Interviewer: What is the target, and where does the binder sit?

Designer: It is a Nocardia toxin of the RelE/ParE family, from a type II toxin-antitoxin system. An antibody Fv covers a site made of a strand, helical surface and nearby loops.

Interviewer: Here is the target sequence: MKYAFEFRPAARRSLRAMPQADAIGLLNALTTLGDDPYAVNPAVKPLTGYAGLYRIRYGNYRAVYRVDDGRLVILVVHAGHRREIYRSL

And the starting Fv: VH: EVQLVQSGAEVKKPGSSVKVSCKASGYDFISGSISWVRQAPGQGLEWMGEILLVYDATYYAQKFQGRVTITADESTSTAYMELSSLRSEDTAVYYCARVELFSFNMDYWGQGTLVTVSS VL: NFMLTQPHSVSESPGKTVTISCTRSSGSITSNYVQWYQQRPGSAPTTVIYRNSMRPSGVPDRFSGSIDSSSNSASLTISGLKTEDEADYYCQSGRSSTRVAVFGGGTKLTVL

Here is the predicted structure of the unmutated complex.
């Protein structure tokens, strides 16, 4: 992959709290960003109200990330259920 | 750059256990997965299991269920594979490999650890 | 689970093209991505193709991967064959629902 992934501790804790199938599905969706995080992807949108943040969806779950082009890193800053994704940002 | 460095060769007696280490560097260890693959002399690659560090989960091939334990120490960026109740047919080179996040692509491999099981 | 079947060996002359097949026994080849690994004697495997058709940095464009859903198979094609391509080649896929990886039996490529 062109970009490496990093996870903030809070994002990791949230993934570990999800049902296994949902966490794995969300991680698989994130993996598709690794070669080009800017490629057209219907699961991806800019995060409303937060410049420089994007979210990717899988089912009822979301991961919020930032792309650091200087380091070639996709930093996952938050993950959670769609109803709760804005509460801790 | 990304490196996986494994512990040295081991000679074991039947019935004993072996624990192979795999130290990772050059990337964020907790953001990846580590798979373990073995290769008996003259044979093909055989997947044993993996640890998905970001989710803190382990998965094992059915053949090894109950004999293999895969663990990791995040503070030292080291994964471990322990195989118990060793038999002569467990003689093989044991590899660790980094797996891209949640994919099956093993993009970086350790140098291999020869484990010889003999009386 | 499923098996991935490869020919035991293939051979071809330098400069020619070889194709190595990888047939899935049950379920669709398109259910999961297919990887291809090259292993030279005494060395660890290295990825030459991932996600069916992608080349890692440093892998020459004469290596290509493809999927044929009608034959339920993947293929590794090496054009402009060089003596340094002589190695064992493994296809690999998995089953996401059980998080199980599966290797093909391997193919010995001889360059004559």
């Amino acid at each position: 992959m062109k970009y490496a992934f990093e996870f903030r501790p809070a994002a990791r804790r949230s993934l570990r709290a999800m049902p296994q199938a949902d966490a794995i599905g969300l991680l698989n969706a994130l993996t598709t960003l690794g070669d080009d995080p800017y490629a057209v992807n219907p699961a991806v949108k800019p995060l409303t109200g937060y410049a420089g943040l994007y979210r990717i969806r899988y089912g009822n779950y979301r991961a919020v990330y930032r792309v650091d082009d200087g380091r070639l890193v996709i930093l996952v800053v938050h993950a959670g259920h769609r109803r709760e994704i804005y509460r801790s940002l | 750059e990304v490196q996986l460095v494994q512990s040295g060769a081991e000679v074991k007696k039947p019935g004993s256990s072996v624990k192979v280490s795999c130290k990772a560097s050059g990337y964020d260890f907790i953001s990846g997965s580590i798979s373990w693959v073995r290769q008996a002399p003259g044979q093909g690659l055989e997947w044993m299991g993996e640890i998905l560090l970001v989710y803190d989960a382990t998965y094992y091939a059915q053949k090894f269920q109950g004999r293999v334990t895969i663990t990791a120490d995040e503070s030292t960026s080291t994964a471990y594979m322990e195989l118990s109740s060793l038999r002569s047919e467990d003689t093989a080179v044991y590899y660790c490999a980094r797996v891209e996040l949640f994919s099956f692509n093993m993009d970086y491999w350790g140098q291999g650890t020869l484990v010889t099981v003999s009386s | 689970n499923f098996m991935l079947t490869q020919p035991h060996s293939v051979s071809e002359s330098p400069g020619k093209t070889v194709t190595i097949s990888c047939t899935r026994s049950s379920g669709s080849i398109t259910s999961n991505y297919v990887q291809w690994y090259q292993q030279r004697p005494g060395s660890a495997p290295t990825t030459v193709i991932y996600r069916n058709s992608m080349r890692p940095s440093g892998v020459p464009d004469r290596f290509s991967g493809s999927i044929d859903s009608s034959s339920n198979s993947a293929s590794l094609t090496i054009s402009g064959l060089k003596t340094e391509d002589e190695a064992d080649y493994y296809c690999q896929s998995g089953r996401s629902s059980t998080r199980v990886a599966v290797f093909g039996g391997g193919t010995k490529l001889t360059v004559l």

How should I read the trials?

Designer: Every structure and outcome here is computed, and none is measured. Each trial is compared with the parent sequence, the best design so far. H: and L: mark the binder's heavy and light chains, and target residues have no prefix. Numbering runs sequentially along each chain.

Interviewer: What happens with H:V54W + H:F102M?

Designer: The pair is predicted to impair binding severely. In the parent sequence, H:Val54 in CDR-H2 rests against Phe7 and Leu27, while H:Phe102 in CDR-H3 covers Ile24, Leu27 and Asn28. Tryptophan may be too bulky, but the variant cannot be placed reliably, and either replacement could be responsible.

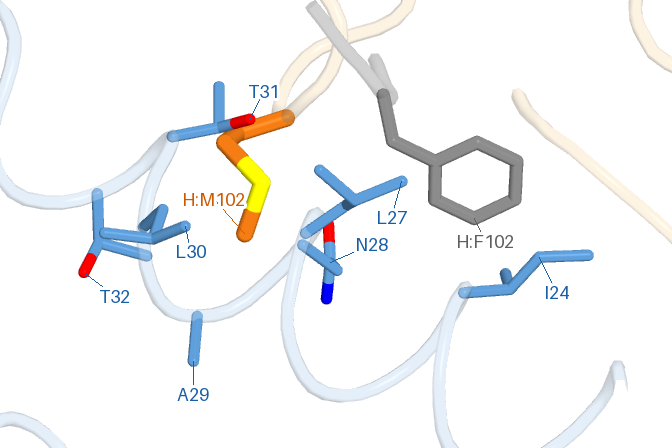
H:F102M laid onto the parent's pose near Ile24, Leu27, Asn28 and Thr31, with the old side chain gray, the new one orange and target residues blue. Only one of the repeated predictions is pictured each time, with dashes for its possible hydrogen bonds; the discussion ignores those that don't recur across predictions.

Interviewer: And H:D56F, in CDR-H2?

Designer: It is predicted to impair binding greatly. H:Asp56 lies against Arg16, and phenylalanine leaves no dependable model of the complex. A small acid plausibly suits that positive neighbour better than a large, uncharged ring.

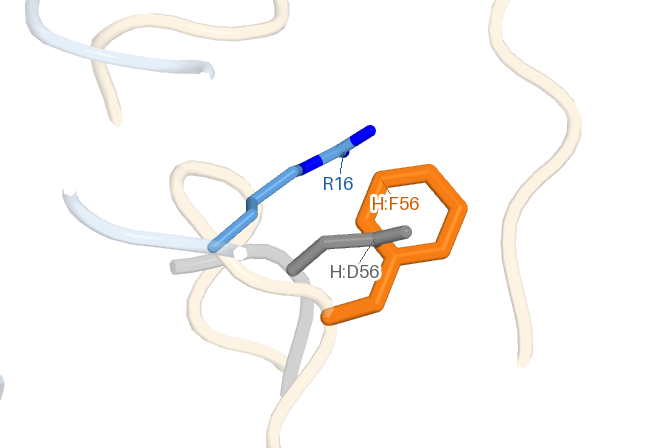
H:D56F beside the target's Arg16.

Interviewer: What about H:L53W + H:F102L?

Designer: Predicted binding is heavily impaired. In the parent sequence, the backbones of H:Leu53 in CDR-H2 and H:Phe102 hydrogen-bond to Arg16 and Thr31, respectively. New side chains might shift either loop, but the variant's placement is uncertain and this trial cannot separate them.

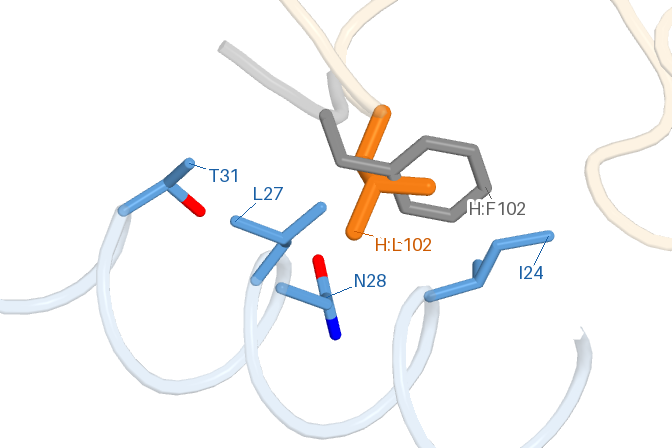
H:F102L with Ile24, Leu27, Asn28 and Thr31.

Interviewer: How does H:L53T + H:Y59E fare?

Designer: These CDR-H2 replacements are predicted to impair binding sharply. H:Leu53 engages the target through its backbone, and H:Tyr59 only grazes Gln20 and Ile24. With no trustworthy structure for the variant, those contacts do not explain so large a loss.

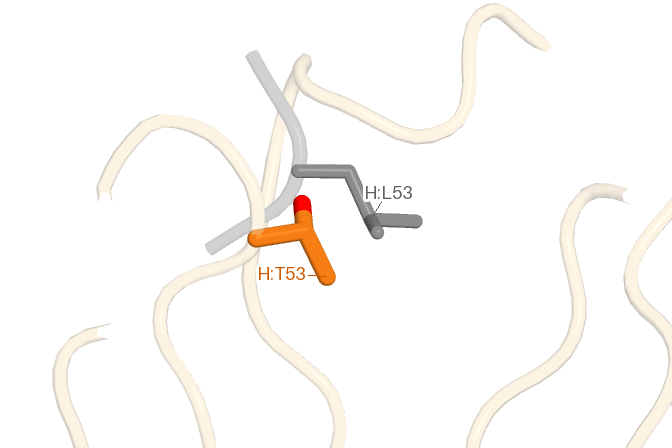
H:L53T, with no target residue near enough to draw.

Interviewer: In CDR-H1, what does H:I30D + H:S31I do?

Designer: It is predicted to impair binding badly. H:Ile30 leans on Arg12, while H:Ser31 fits against Phe5 and Phe7 and hydrogen-bonds to the Phe5 backbone. The new contacts are unresolved. Branched isoleucine may crowd the strand, or aspartate may sacrifice useful packing despite complementing the arginine's charge.

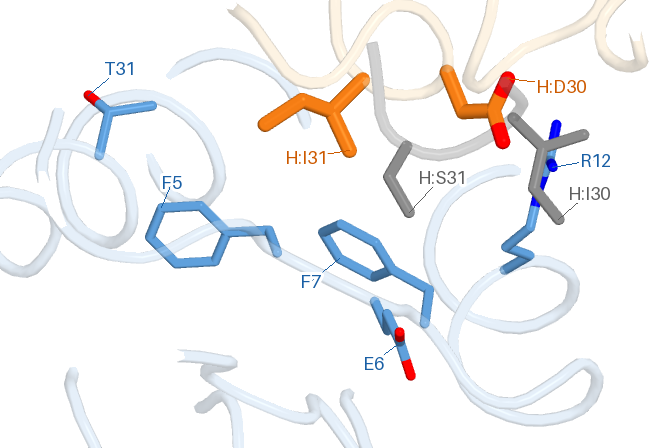
H:I30D + H:S31I near Phe5, Glu6, Phe7 and Arg12.

Interviewer: And H:F102N alone?

Designer: That is predicted to impair binding drastically, leaving no reliable arrangement of the complex. Phenylalanine covers a helical patch that includes Ile24 and Leu27, and a small polar amide is probably a poor partner for those nonpolar side chains.

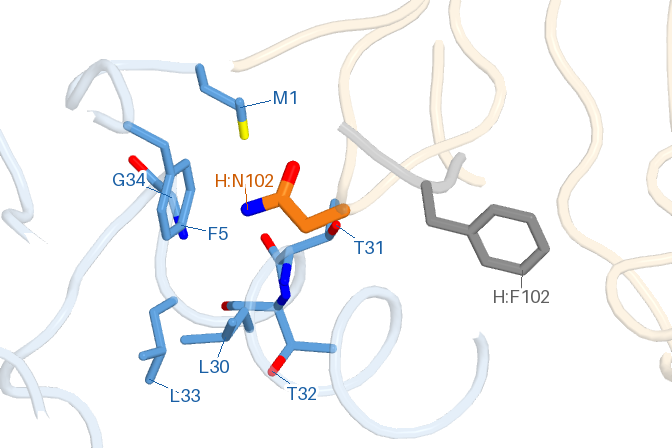
H:F102N laid onto the parent's pose, with Met1, Phe5, Leu30 and Thr31.

Interviewer: What comes of H:I30D + L:R51N?

Designer: Modelled binding is severely impaired. L:Arg51 in CDR-L2 forms a salt bridge with Asp35 and a hydrogen bond to the Thr31 backbone. Asparagine lacks its charge and reach, but the variant has no clear placement. H:I30D also appears in the earlier CDR-H1 pair, and neither trial isolates it.

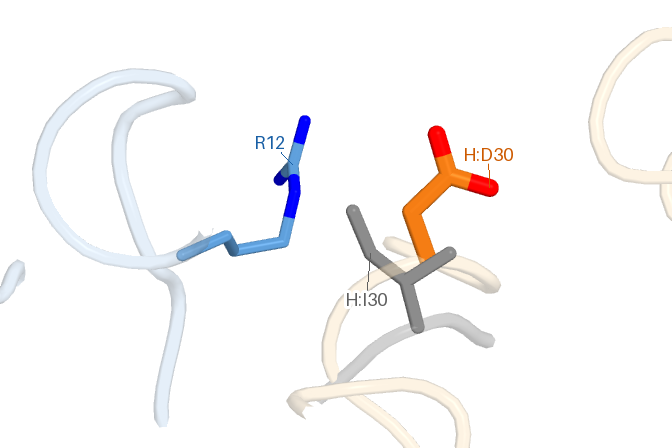
H:I30D next to Arg12.

Interviewer: How about H:S31F + H:L101Y?

Designer: Together they are predicted to impair binding greatly. H:Leu101 in CDR-H3 nestles among Phe5, Phe7, Leu27, Leu30 and Thr31, and H:Ser31 meets the same phenylalanines. Added rings could overfill this region, though there is no credible model to confirm it.

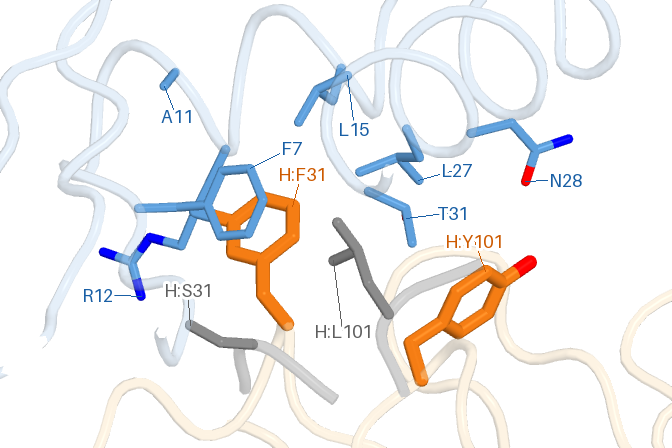
H:S31F + H:L101Y with Phe7, Arg12, Leu15, Leu27 and Thr31.

Interviewer: What does the framework replacement L:Y50H do?

Designer: It is predicted to impair binding by a wide margin. L:Tyr50 hydrogen-bonds to Asp35, and the shorter histidine may not reach it. That is an inference, since the variant's position is undetermined.

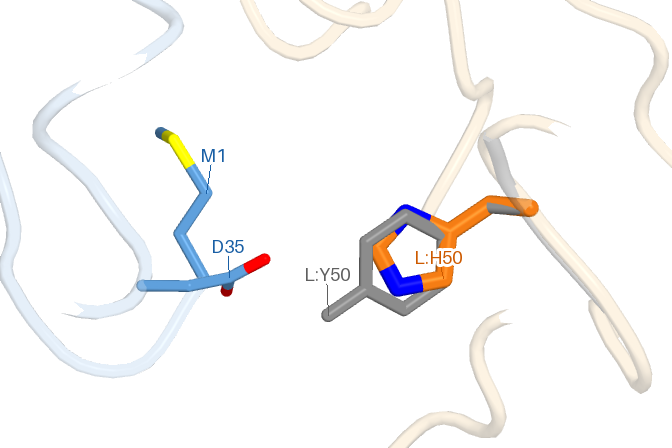
L:Y50H laid onto the parent's pose, near Met1 and Asp35.

Interviewer: And H:S31G?

Designer: This is predicted to improve binding, and it joins the parent sequence. Glycine gives up serine's hydrogen bond and only brushes Phe5 and Phe7. Elsewhere, the backbones of H:Leu53 and H:Val54 switch their hydrogen bonds from Arg16 to Arg12, and H:Asp56 gains a salt bridge with Arg16. Removing the side chain may let the loops settle better, which would fit the losses in both pairs that enlarge this position.

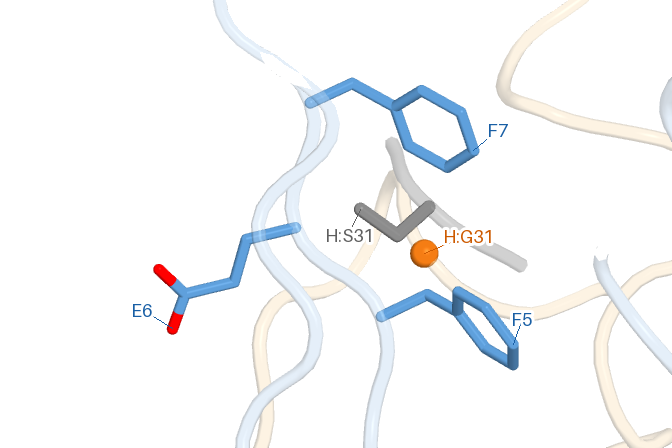
H:S31G beside Phe5, Glu6 and Phe7.

Interviewer: What happens with H:L53H?

Designer: Histidine is predicted to impair binding severely, and no convincing complex emerges. H:Leu53 bonds to Arg12 through its backbone, which histidine also has, so the contacts offer no explanation. Since the pairs with tryptophan or threonine here also lose, leucine may help shape CDR-H2.

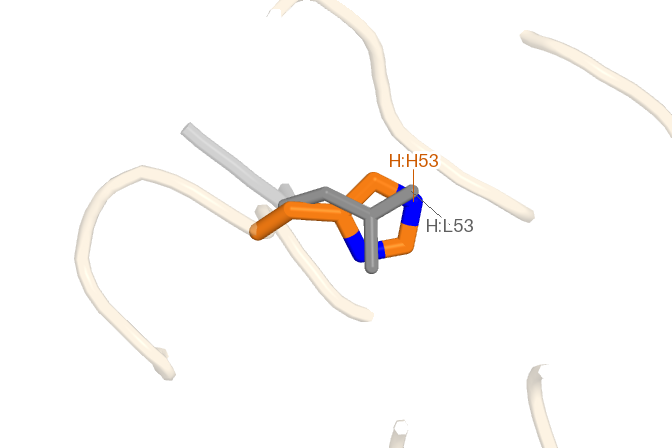
H:L53H, with no target residue close enough to show.

Interviewer: And H:Y55L, in the same loop?

Designer: It is predicted to improve binding and is carried forward. Tyrosine lies against Leu15, Arg16, Gln20 and Ala23 and hydrogen-bonds to the Met18 backbone. Leucine drops that bond and the Gln20 contact, keeps the others and reaches Leu27. A compact aliphatic side chain seems to fit this largely nonpolar surface better.

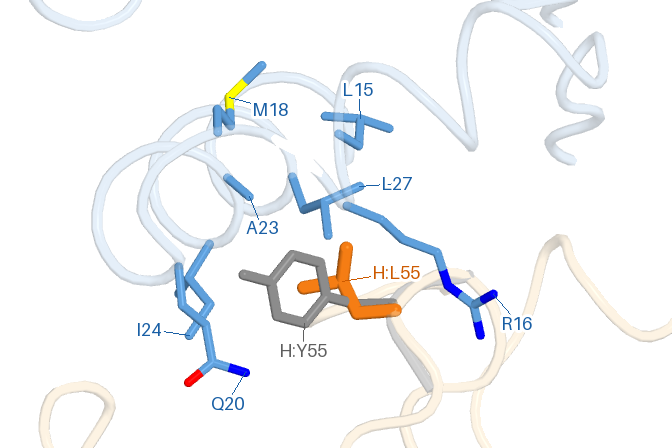
H:Y55L among Leu15, Arg16, Met18, Gln20, Ala23 and Leu27.

Interviewer: What about H:V54E?

Designer: Predicted binding is drastically impaired. Valine sits against Phe7 and Leu27, with its backbone bonded to Arg12. The variant cannot be positioned with confidence, but burying a charge on that hydrophobic patch is probably costly, even with an arginine nearby.

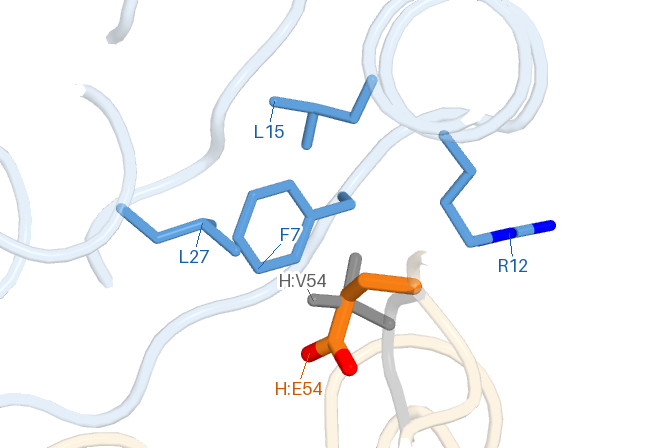
H:V54E with Phe7, Arg12, Leu15 and Leu27.

Interviewer: How does L:M54Q, in CDR-L2, turn out?

Designer: It is predicted to leave binding essentially unchanged, so the parent sequence keeps methionine. That residue only skims Asp35, and glutamine makes no consistent target contact, so little seems to be at stake.

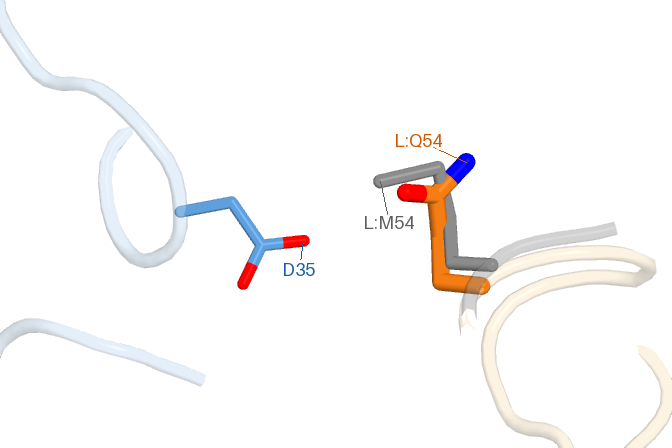
L:M54Q near Asp35.

Interviewer: And H:E100P + H:F102L, both in CDR-H3?

Designer: The pair is predicted to improve binding, and both replacements are kept. H:Glu100 touches Met1 and hydrogen-bonds to its backbone, but sits near the similarly charged Asp35. Proline hardly meets Met1, yet removes that charge and may stiffen the loop. H:Leu102 retains Leu27 and Asn28, loses Ile24, and rests against Thr31 where there was a backbone hydrogen bond.

Meanwhile, the H:Leu53 and H:Val54 backbones return from Arg12 to Arg16, which loses contact with H:Leu55 and gains a salt bridge with framework H:Glu74. Neither replacement can take sole credit, though leucine is evidently acceptable at H:102 in this setting.

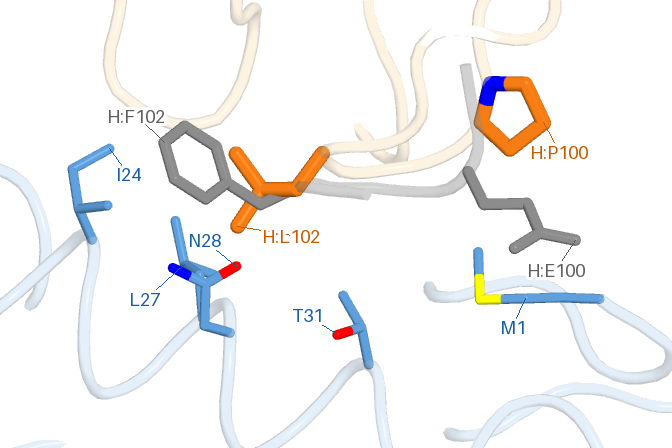
H:E100P + H:F102L with Met1, Ile24, Leu27, Asn28 and Thr31.

Interviewer: What does H:D28T + L:R95D do?

Designer: It is predicted to impair binding, plainly though less than the earlier losses, and is not kept. In CDR-H1, threonine replaces an acid close to Glu6 and hydrogen-bonds to that glutamate, which looks favorable. Neither residue at L:95, in CDR-L3, holds a target contact. The CDR-H2 backbone bonds move to Arg12 again, and Arg16 regains H:Leu55 but loses its bridge to H:Glu74. That rearrangement or an indirect effect of the charge reversal might be responsible; the contacts do not settle it.

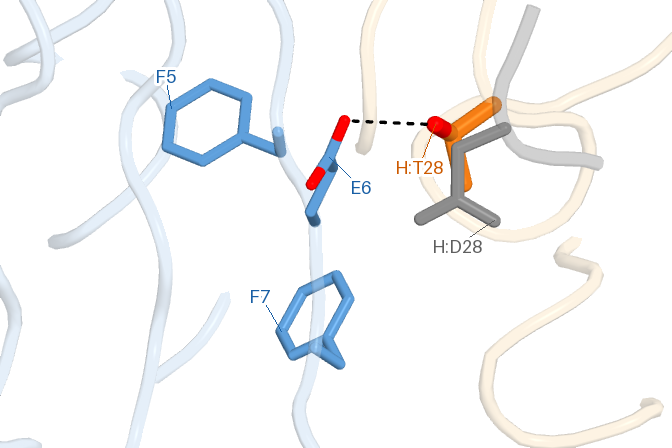
H:D28T beside Phe5, Glu6 and Phe7.

Interviewer: Which design is best overall?

Designer: The one carrying H:S31G + H:Y55L + H:E100P + H:F102L. It is predicted to bind far better than the start, with a confidently modelled interface.

Its sequence is: VH: EVQLVQSGAEVKKPGSSVKVSCKASGYDFIGGSISWVRQAPGQGLEWMGEILLVLDATYYAQKFQGRVTITADESTSTAYMELSSLRSEDTAVYYCARVPLLSFNMDYWGQGTLVTVSS VL: NFMLTQPHSVSESPGKTVTISCTRSSGSITSNYVQWYQQRPGSAPTTVIYRNSMRPSGVPDRFSGSIDSSSNSASLTISGLKTEDEADYYCQSGRSSTRVAVFGGGTKLTVL

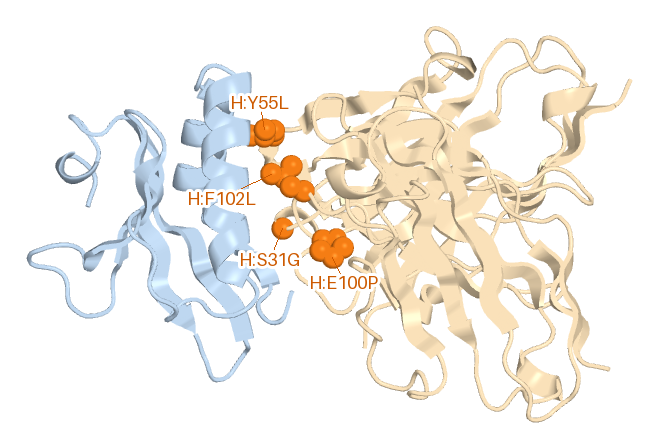
The whole final complex, with the target pale blue, the binder pale orange and side chains that differ from the start as orange spheres.

Interviewer: So what does this target want from a binder?

Designer: The predictions favor moderately sized aliphatic side chains gathered around Leu27. H:Val54 and H:Leu101 link it to Phe7 on the strand, H:Leu55 covers Leu15, Ala23 and Ile24, and H:Leu102 meets Asn28 and Thr31. Around that core they favor complementary charges, with H:Glu74 facing Arg12 and Arg16 and L:Arg51 facing Asp35, while H:Ile30 lies along Arg12.

They also favor glycine at H:31, leucine at H:53 and, alongside H:Leu102, proline at H:100. H:Asp56 and L:Tyr50 are worth keeping: neither is among the final design's main contacts, but the single replacement tried at each is predicted to impair binding greatly. The things to avoid are polar or charged side chains in the core and, judging less securely from paired replacements, large rings at H:31, H:54 and H:101.